# Fitting a minibinder to a LuxR family regulator

A methionine, with its flexible, sulfur-containing side chain, sits on one helix of the site studied here, near a short strand and a second helix rich in charged residues. The target is a LuxR family two-component transcriptional regulator from Sphingomonadaceae. All structures and binding effects described here came from computation rather than experiment.

Target sequence: MKHVYVVDDDRDVRCSISFMLGAAGIHSRPFVSGEDLLDSVKELDPGCVLLDLRMPDLDGFQVMGALSERGVDWPVVVMTGHGEVPIAVRAMKMGAVDFLEKPFDESVLLAGLDRGFEMLEHRGEKRRAVLAARERIDLLTAREREVLEGLMRGLSNKLIARDLDISLRTVEMHRANMMSRLQVRNLAEALTLAVQAGMTPPSD

Starting binder: MSREERKRRLLRELKRFLEEIKREYGPDSRRAYYLERLLNAKSEEEGEEILREAKRELPPDQFQQVMQFYGLWRWYRSLQ

Here is the predicted structure of the unmutated complex.
């Protein structure tokens, strides 16, 4: 389901957008302020944020910053009034995926949101791939994980054996079991999966 | 502000964006190349093709800057 979070302090703007999105079959949730959205983000599904830049307490730039600080990577489409060129340029440099100049009609709104939804899907696919990789890595025993970490450092089996204070044969056994448990065919596939899962070798 | 004033101002900002990229990453950087091509594109279709090429050729962080420039460039085109 595609979610749109509308953040604007102007009731008429929120109502107009809700009507246009409803007519297009898009679910939207209005927020009266940036604080209102930020208080709710943990309860919300990932979605596209349609964000007014001019708000009295927490402006749209501050909202974008706060979302970033919280690790919320939802696409932001900004709304600007009166064609404020430096403001729109700043928002785009901060990572907004598009901007809409008010007043806008339904077609302009939907076109801007399409770019946001494309980004949302891309980021969602990436996130799911990371989680899937992590689940597979979590199947490893502690020793199998330590061997994989050594291989990520570029260490030979002999050096891994020395670092772990186990025999070379034991490293080879853990490596074989790791490969089987991960269901990978070669070392390159194992290392790719480890990187996808966000593994880093431990510092010495 | 009139349509012509907004168009001139936006063009100035696009050129400034390009010059900032050239200063930070070099005039011969791949990012600068794609931004300059976008600035010189004659149609929306040409701009879209340039963006698709940049997406194939650039790392994500570099492409993100080209994408951001592209959004502003489309706005400039809409004022033509």

Residues numbered up to 80 belong to the binder, and every higher number mentioned belongs to the target. Each candidate was made from, and compared with, the best design so far, called the parent. The starting design had no reliably predicted binding pose.

## Binder helices 1 and 4

The first candidate carried E20M in helix 1, where the glutamate had no contacts that could be assigned. Predicted affinity was lower, and the mutation was dropped. The pose remained uncertain, leaving no structural explanation.

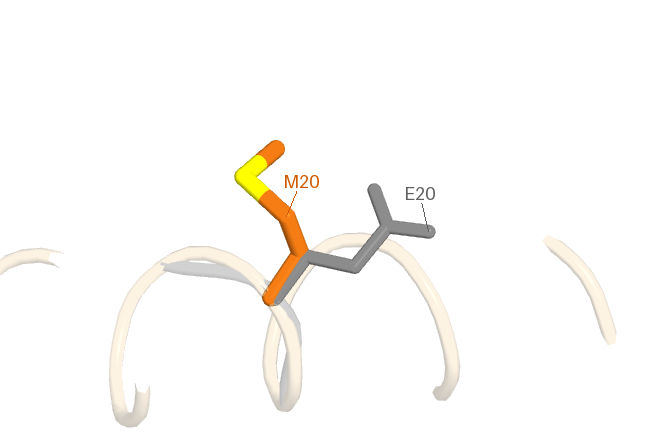
E20M with the old binder laid onto the new pose, the old side chain gray and the new one orange; target residues, blue in these close-ups, are too distant to appear here. Only one of the repeated predictions is pictured each time, with dashes for its possible hydrogen bonds; only those that persist from model to model count as bonds in the text.

E13D in helix 1 was combined with Q68L and L72F in helix 4, all at positions without known partners. Predicted binding was reduced. Again no dependable pose emerged, and no single mutation could be blamed.

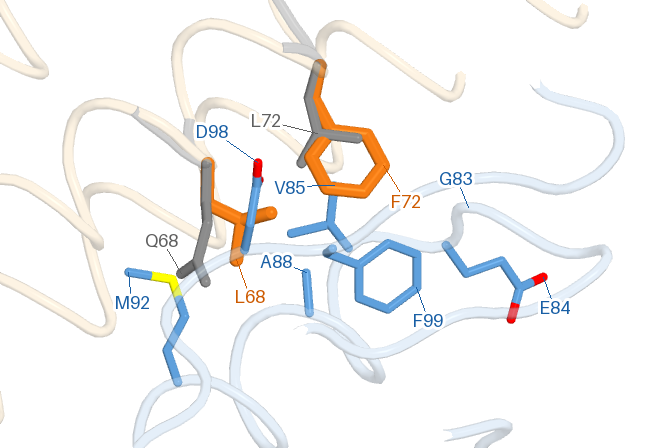
L72F and Q68L, with the old binder laid onto the new pose, near target V85, A88, M92 and F99.

L72Y alone replaced that same leucine with a phenol ring. It was computed to be unfavorable, so the starting design remained the parent. The complex was still too uncertain to show why.

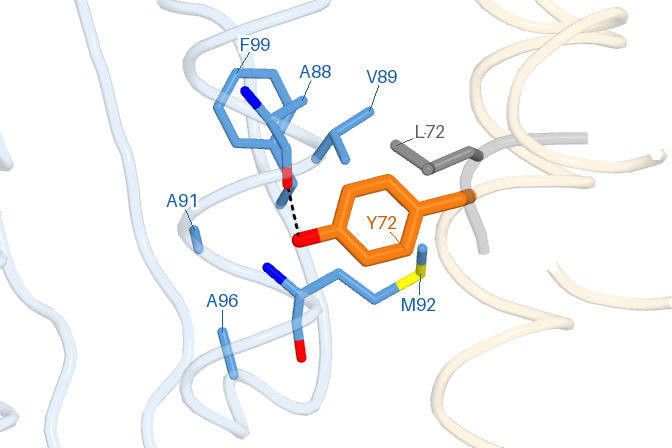
L72Y beside target A88, V89, M92 and F99.

F17W enlarged an aromatic residue in helix 1 that likewise had no assigned contacts. The result was a large predicted gain, and this candidate became the parent. A credible pose appeared, with W17 against target M92 and K93. The broad indole probably covered the methionine and the hydrocarbon stem of the lysine better than a phenyl ring could.

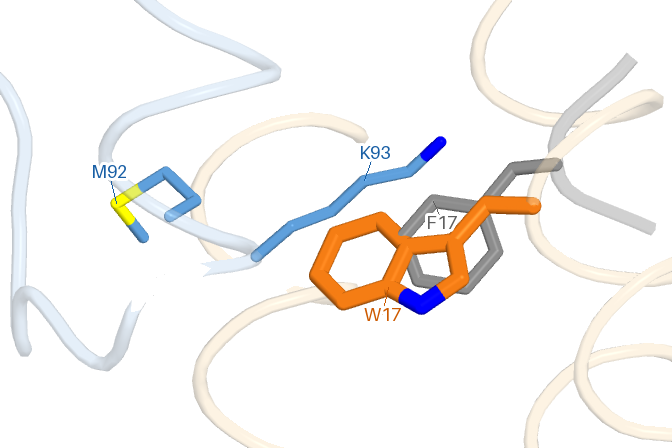
F17W with target M92 and K93.

## The target's two helices and the strand between them

K55Y, in helix 3, replaced a lysine that only grazed target E118. Predicted affinity fell, and the parent was kept. The pose became uncertain, which so faint an original contact did little to explain.

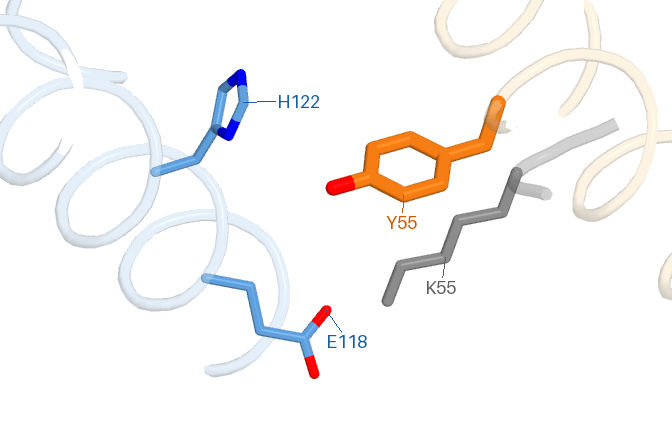
K55Y near target E118 and H122.

The next candidate combined R6K, E13N and R74L. R6 had rested on target V85 and formed a salt bridge with E101, E13 had lain against V89, and R74 had sat close to the like charge of R115. Together the mutations were expected to reduce affinity sharply and were discarded. No reliable pose survived. Shortening two contacting side chains in helix 1 may have outweighed any relief of charge repulsion.

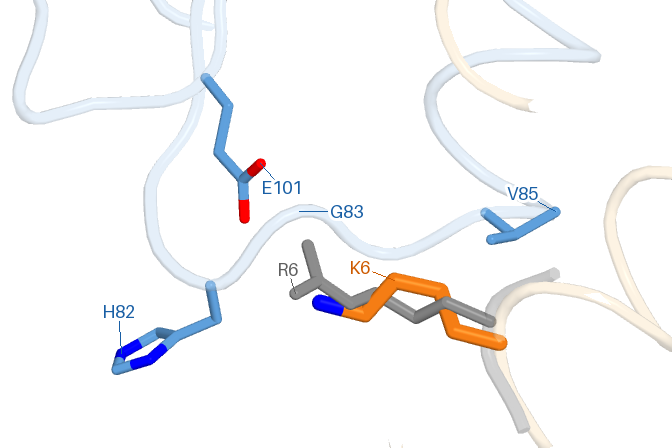
R6K, with the variant laid onto the parent's pose, near target G83, V85 and E101.

R6N changed the same arginine, while W75H replaced a helix 4 tryptophan nestled against target V85, A88 and F99. This pair gave a predicted loss. N6 only brushed V85 and lacked the salt bridge. H75 still touched F99 and hydrogen bonded to D98 and the F99 backbone. Binder M67 gained contact with M119, but Q68 and L72 came away from M92, and Q68 lost its bond to A96. The new contacts apparently could not repay the lost packing and charge pairing.

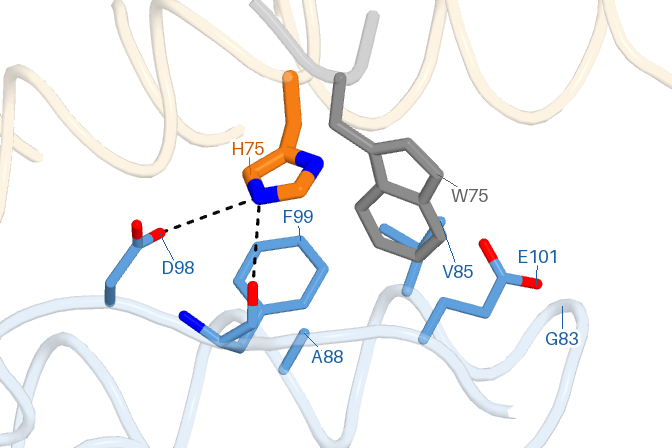
W75H among target V85, A88, D98 and F99.

Q68Y altered a glutamine that lay against target M92 and G95 and hydrogen bonded to the backbone of G95 and A96. Predicted affinity was far lower, so the glutamine stayed. The variant had no dependable pose. A slim amide can bond to exposed backbone in a tight space, and a rigid ring probably could not reproduce that fit.

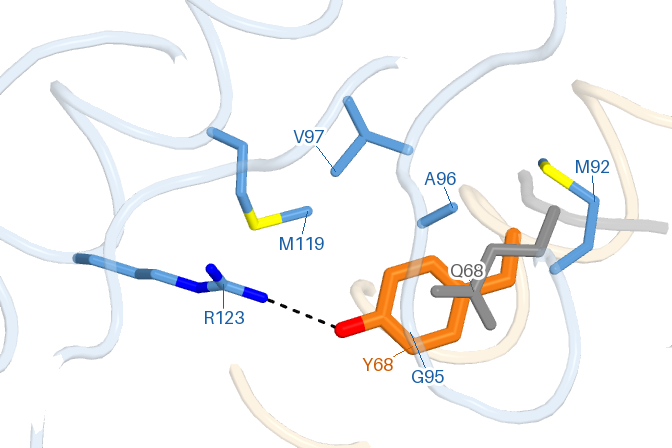
Q68Y beside target M92, G95 and A96.

R9Q changed a helix 1 residue resting on target V85 and P86, and G71A changed a helix 4 glycine with no steady contact. Predicted binding was improved, and both were carried forward. Q9 kept the same partners, A71 lightly touched M92, D98 and F99, and binder M67 gained contact with R115. Alanine may have steadied the helix while filling a small gap, though its effect was not separated from that of Q9.

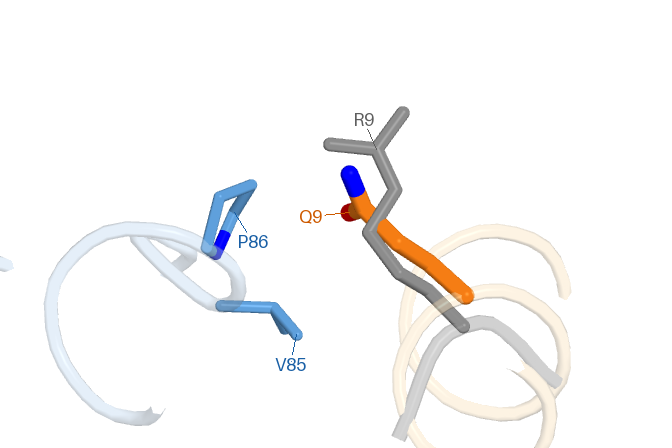
R9Q against target V85 and P86.

## Along the charged helix

K55Y was then combined with F63Y and Y70H in helix 4. In this parent, K55 formed a salt bridge with target E118, while F63 and Y70 had no steady partners. The combination was computed to be favorable and became the parent. Y55 lay against E118 and H122, Y63 against M119, and H70 hydrogen bonded to R115. Binder Q64 gained a bond to R123, Q68 one to the M92 backbone, and M67 reached M119, although W75 left E101. Broader coverage of this helix probably helped. Since K55Y alone had been unfavorable earlier, either its value depended on context or its companions offset it.

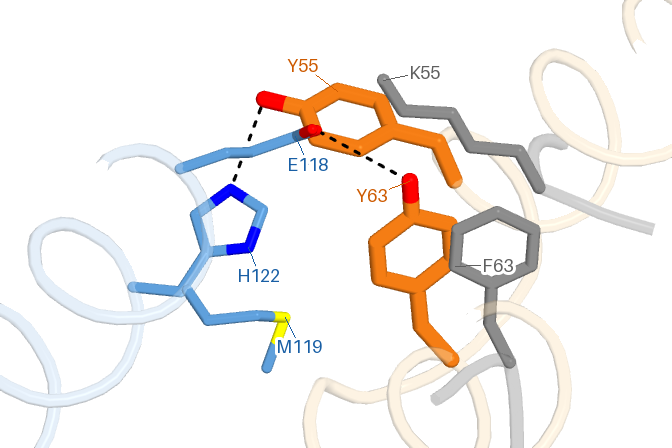
K55Y and F63Y along target E118, M119 and H122.

W17D, Y63N and Q64T came next. W17 had covered target M92 and K93, Y63 and Q64 had both touched M119, and Q64 had bonded to R123. A large predicted loss followed, and all three were dropped. D17 scarcely reached K93, while N63 and T64 bonded to H122 and R123, respectively, but left M119. Binder E20 lost its salt bridge with K93, Y55 its packing on H122, and Q68 its bond to G95. Short polar side chains seemed poor substitutes for those covering the two methionines.

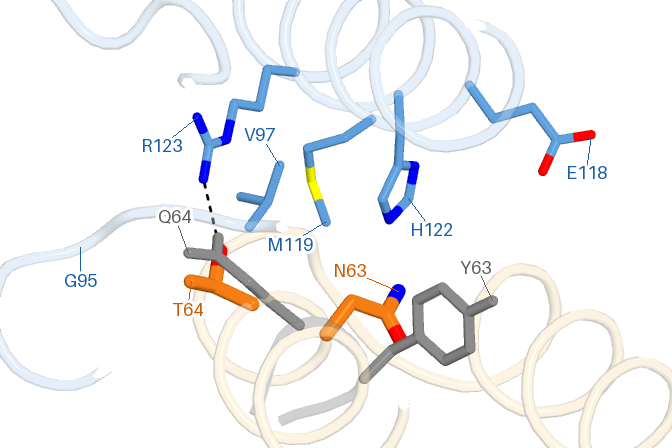
Q64T and Y63N near target M119, H122 and R123.

## Binder helix 4 and its neighbors

R52S changed a helix 3 residue with no steady contact, and W75F shrank the ring touching target G83, V85, A88 and F99. Predicted affinity was lower, and the parent stood. S52 made no lasting contact either, and F75 retained only F99. As with histidine, the smaller ring probably spanned too little of this patch, although R52S may have contributed.

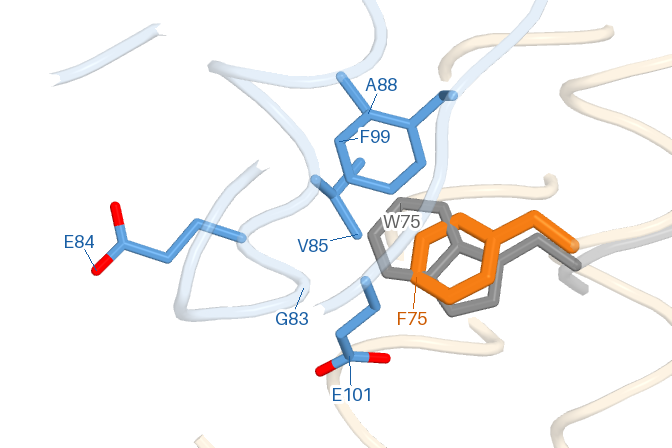
W75F among target G83, V85, A88 and F99.

Q64F, Q68F and W75R were introduced together. Q64 had contacted target M119 and R123, Q68 had bonded to the backbone of M92, G95 and A96, and W75 had covered the patch around F99. Predicted binding was greatly reduced, and the set was rejected. The pose became unreliable, plausibly because phenyl rings could not replace the amides' hydrogen bonds and arginine brought charge to a nonpolar surface.

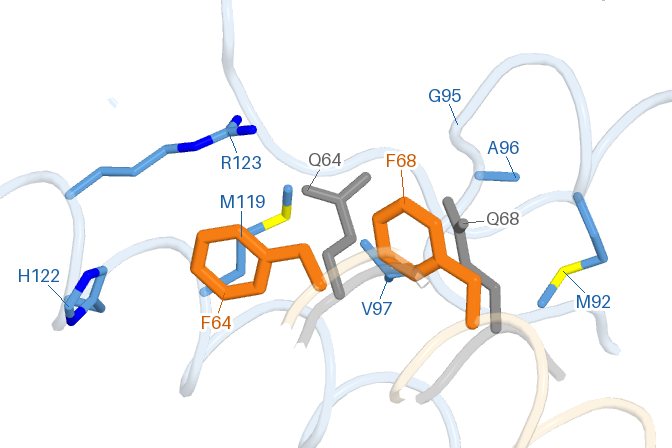
Q68F and Q64F near target M92, G95, A96, M119 and R123.

Another candidate carried R23E, L72M and W73M. Of the old residues, only L72 steadily touched the target, at V89 and M92. These mutations were expected to enhance affinity, and the candidate became the parent. M72 touched M92 alone, while E23 and M73 had no steady partners. Binder E13 gained contact with V85 as R6 lost it, and Q68 lost its bond to G95. These shifts did not clearly account for the gain.

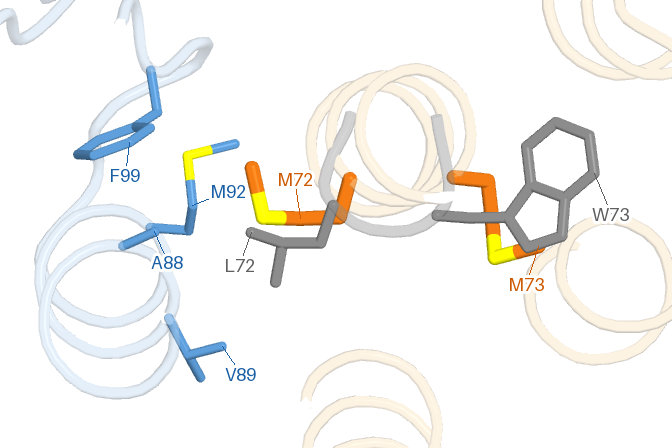
L72M and W73M near target V89, M92 and F99.

E13D was combined with P59N and Y63F. E13 had lain on target V85 and V89, P59 in a loop had grazed H122, and Y63 had rested on M119 and H122. Predicted affinity dropped steeply, and the parent was retained. D13 only skimmed V85, P86 and V89, N59 still grazed H122, and F63 contacted E118, M119 and H122. Binder E48 gained a salt bridge with R115, but H70 lost its bond there. The shorter reach of aspartate or the loss of proline's rigidity may have mattered, but neither was tested alone.

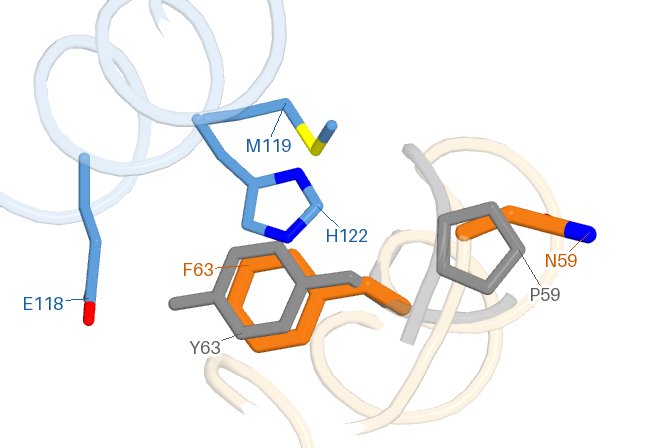
Y63F and P59N near target E118, M119 and H122.

## The assembled interface

The best design carried R9Q, F17W, R23E, K55Y, F63Y, Y70H, G71A, L72M and W73M. Its predicted binding was far better than that of the start, and its modelled interface was well defined.

Final binder: MSREERKRQLLRELKRWLEEIKEEYGPDSRRAYYLERLLNAKSEEEGEEILREAYRELPPDQYQQVMQFHAMMRWYRSLQ

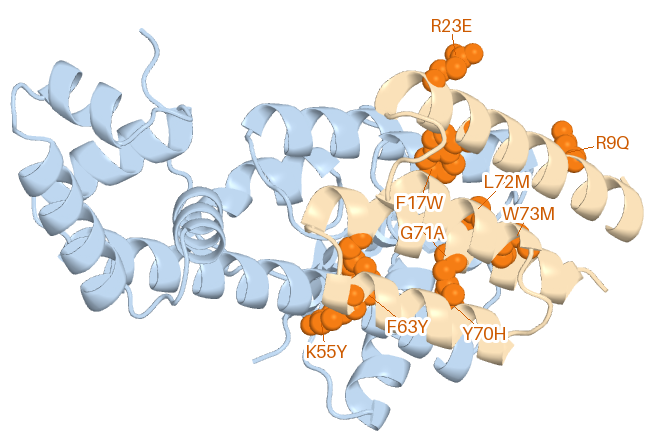
The final complex, with the target pale blue, the binder pale orange and side chains that differ from the start as orange spheres.

The predictions favored tryptophan at binder position 17, over target M92 and K93, and glutamine at 68, bonding to the backbone of M92 and A96. Single mutations supported both choices. Evidence from combinations favored a second tryptophan at 75, spanning G83, V85, A88 and F99, with small A71 and flexible M72 nearby.

In helix 1, the favored design kept long side chains: R6 paired with target E101, E20 paired with K93, and Q9, L10 and E13 lay around V85. Along the target's charged helix, Y55, Y63, Q64 and M67 covered the stretch around M119 and H122, while H70 hydrogen bonded to R115.

The predictions argued against aromatic rings at 68, smaller rings at 75, and shorter side chains at 6, 13 or 17, though most of these were tested only alongside other mutations. Overall, they favored broad coverage of the target's nonpolar patches, with polar groups placed to reach its backbone and charges without giving up that packing.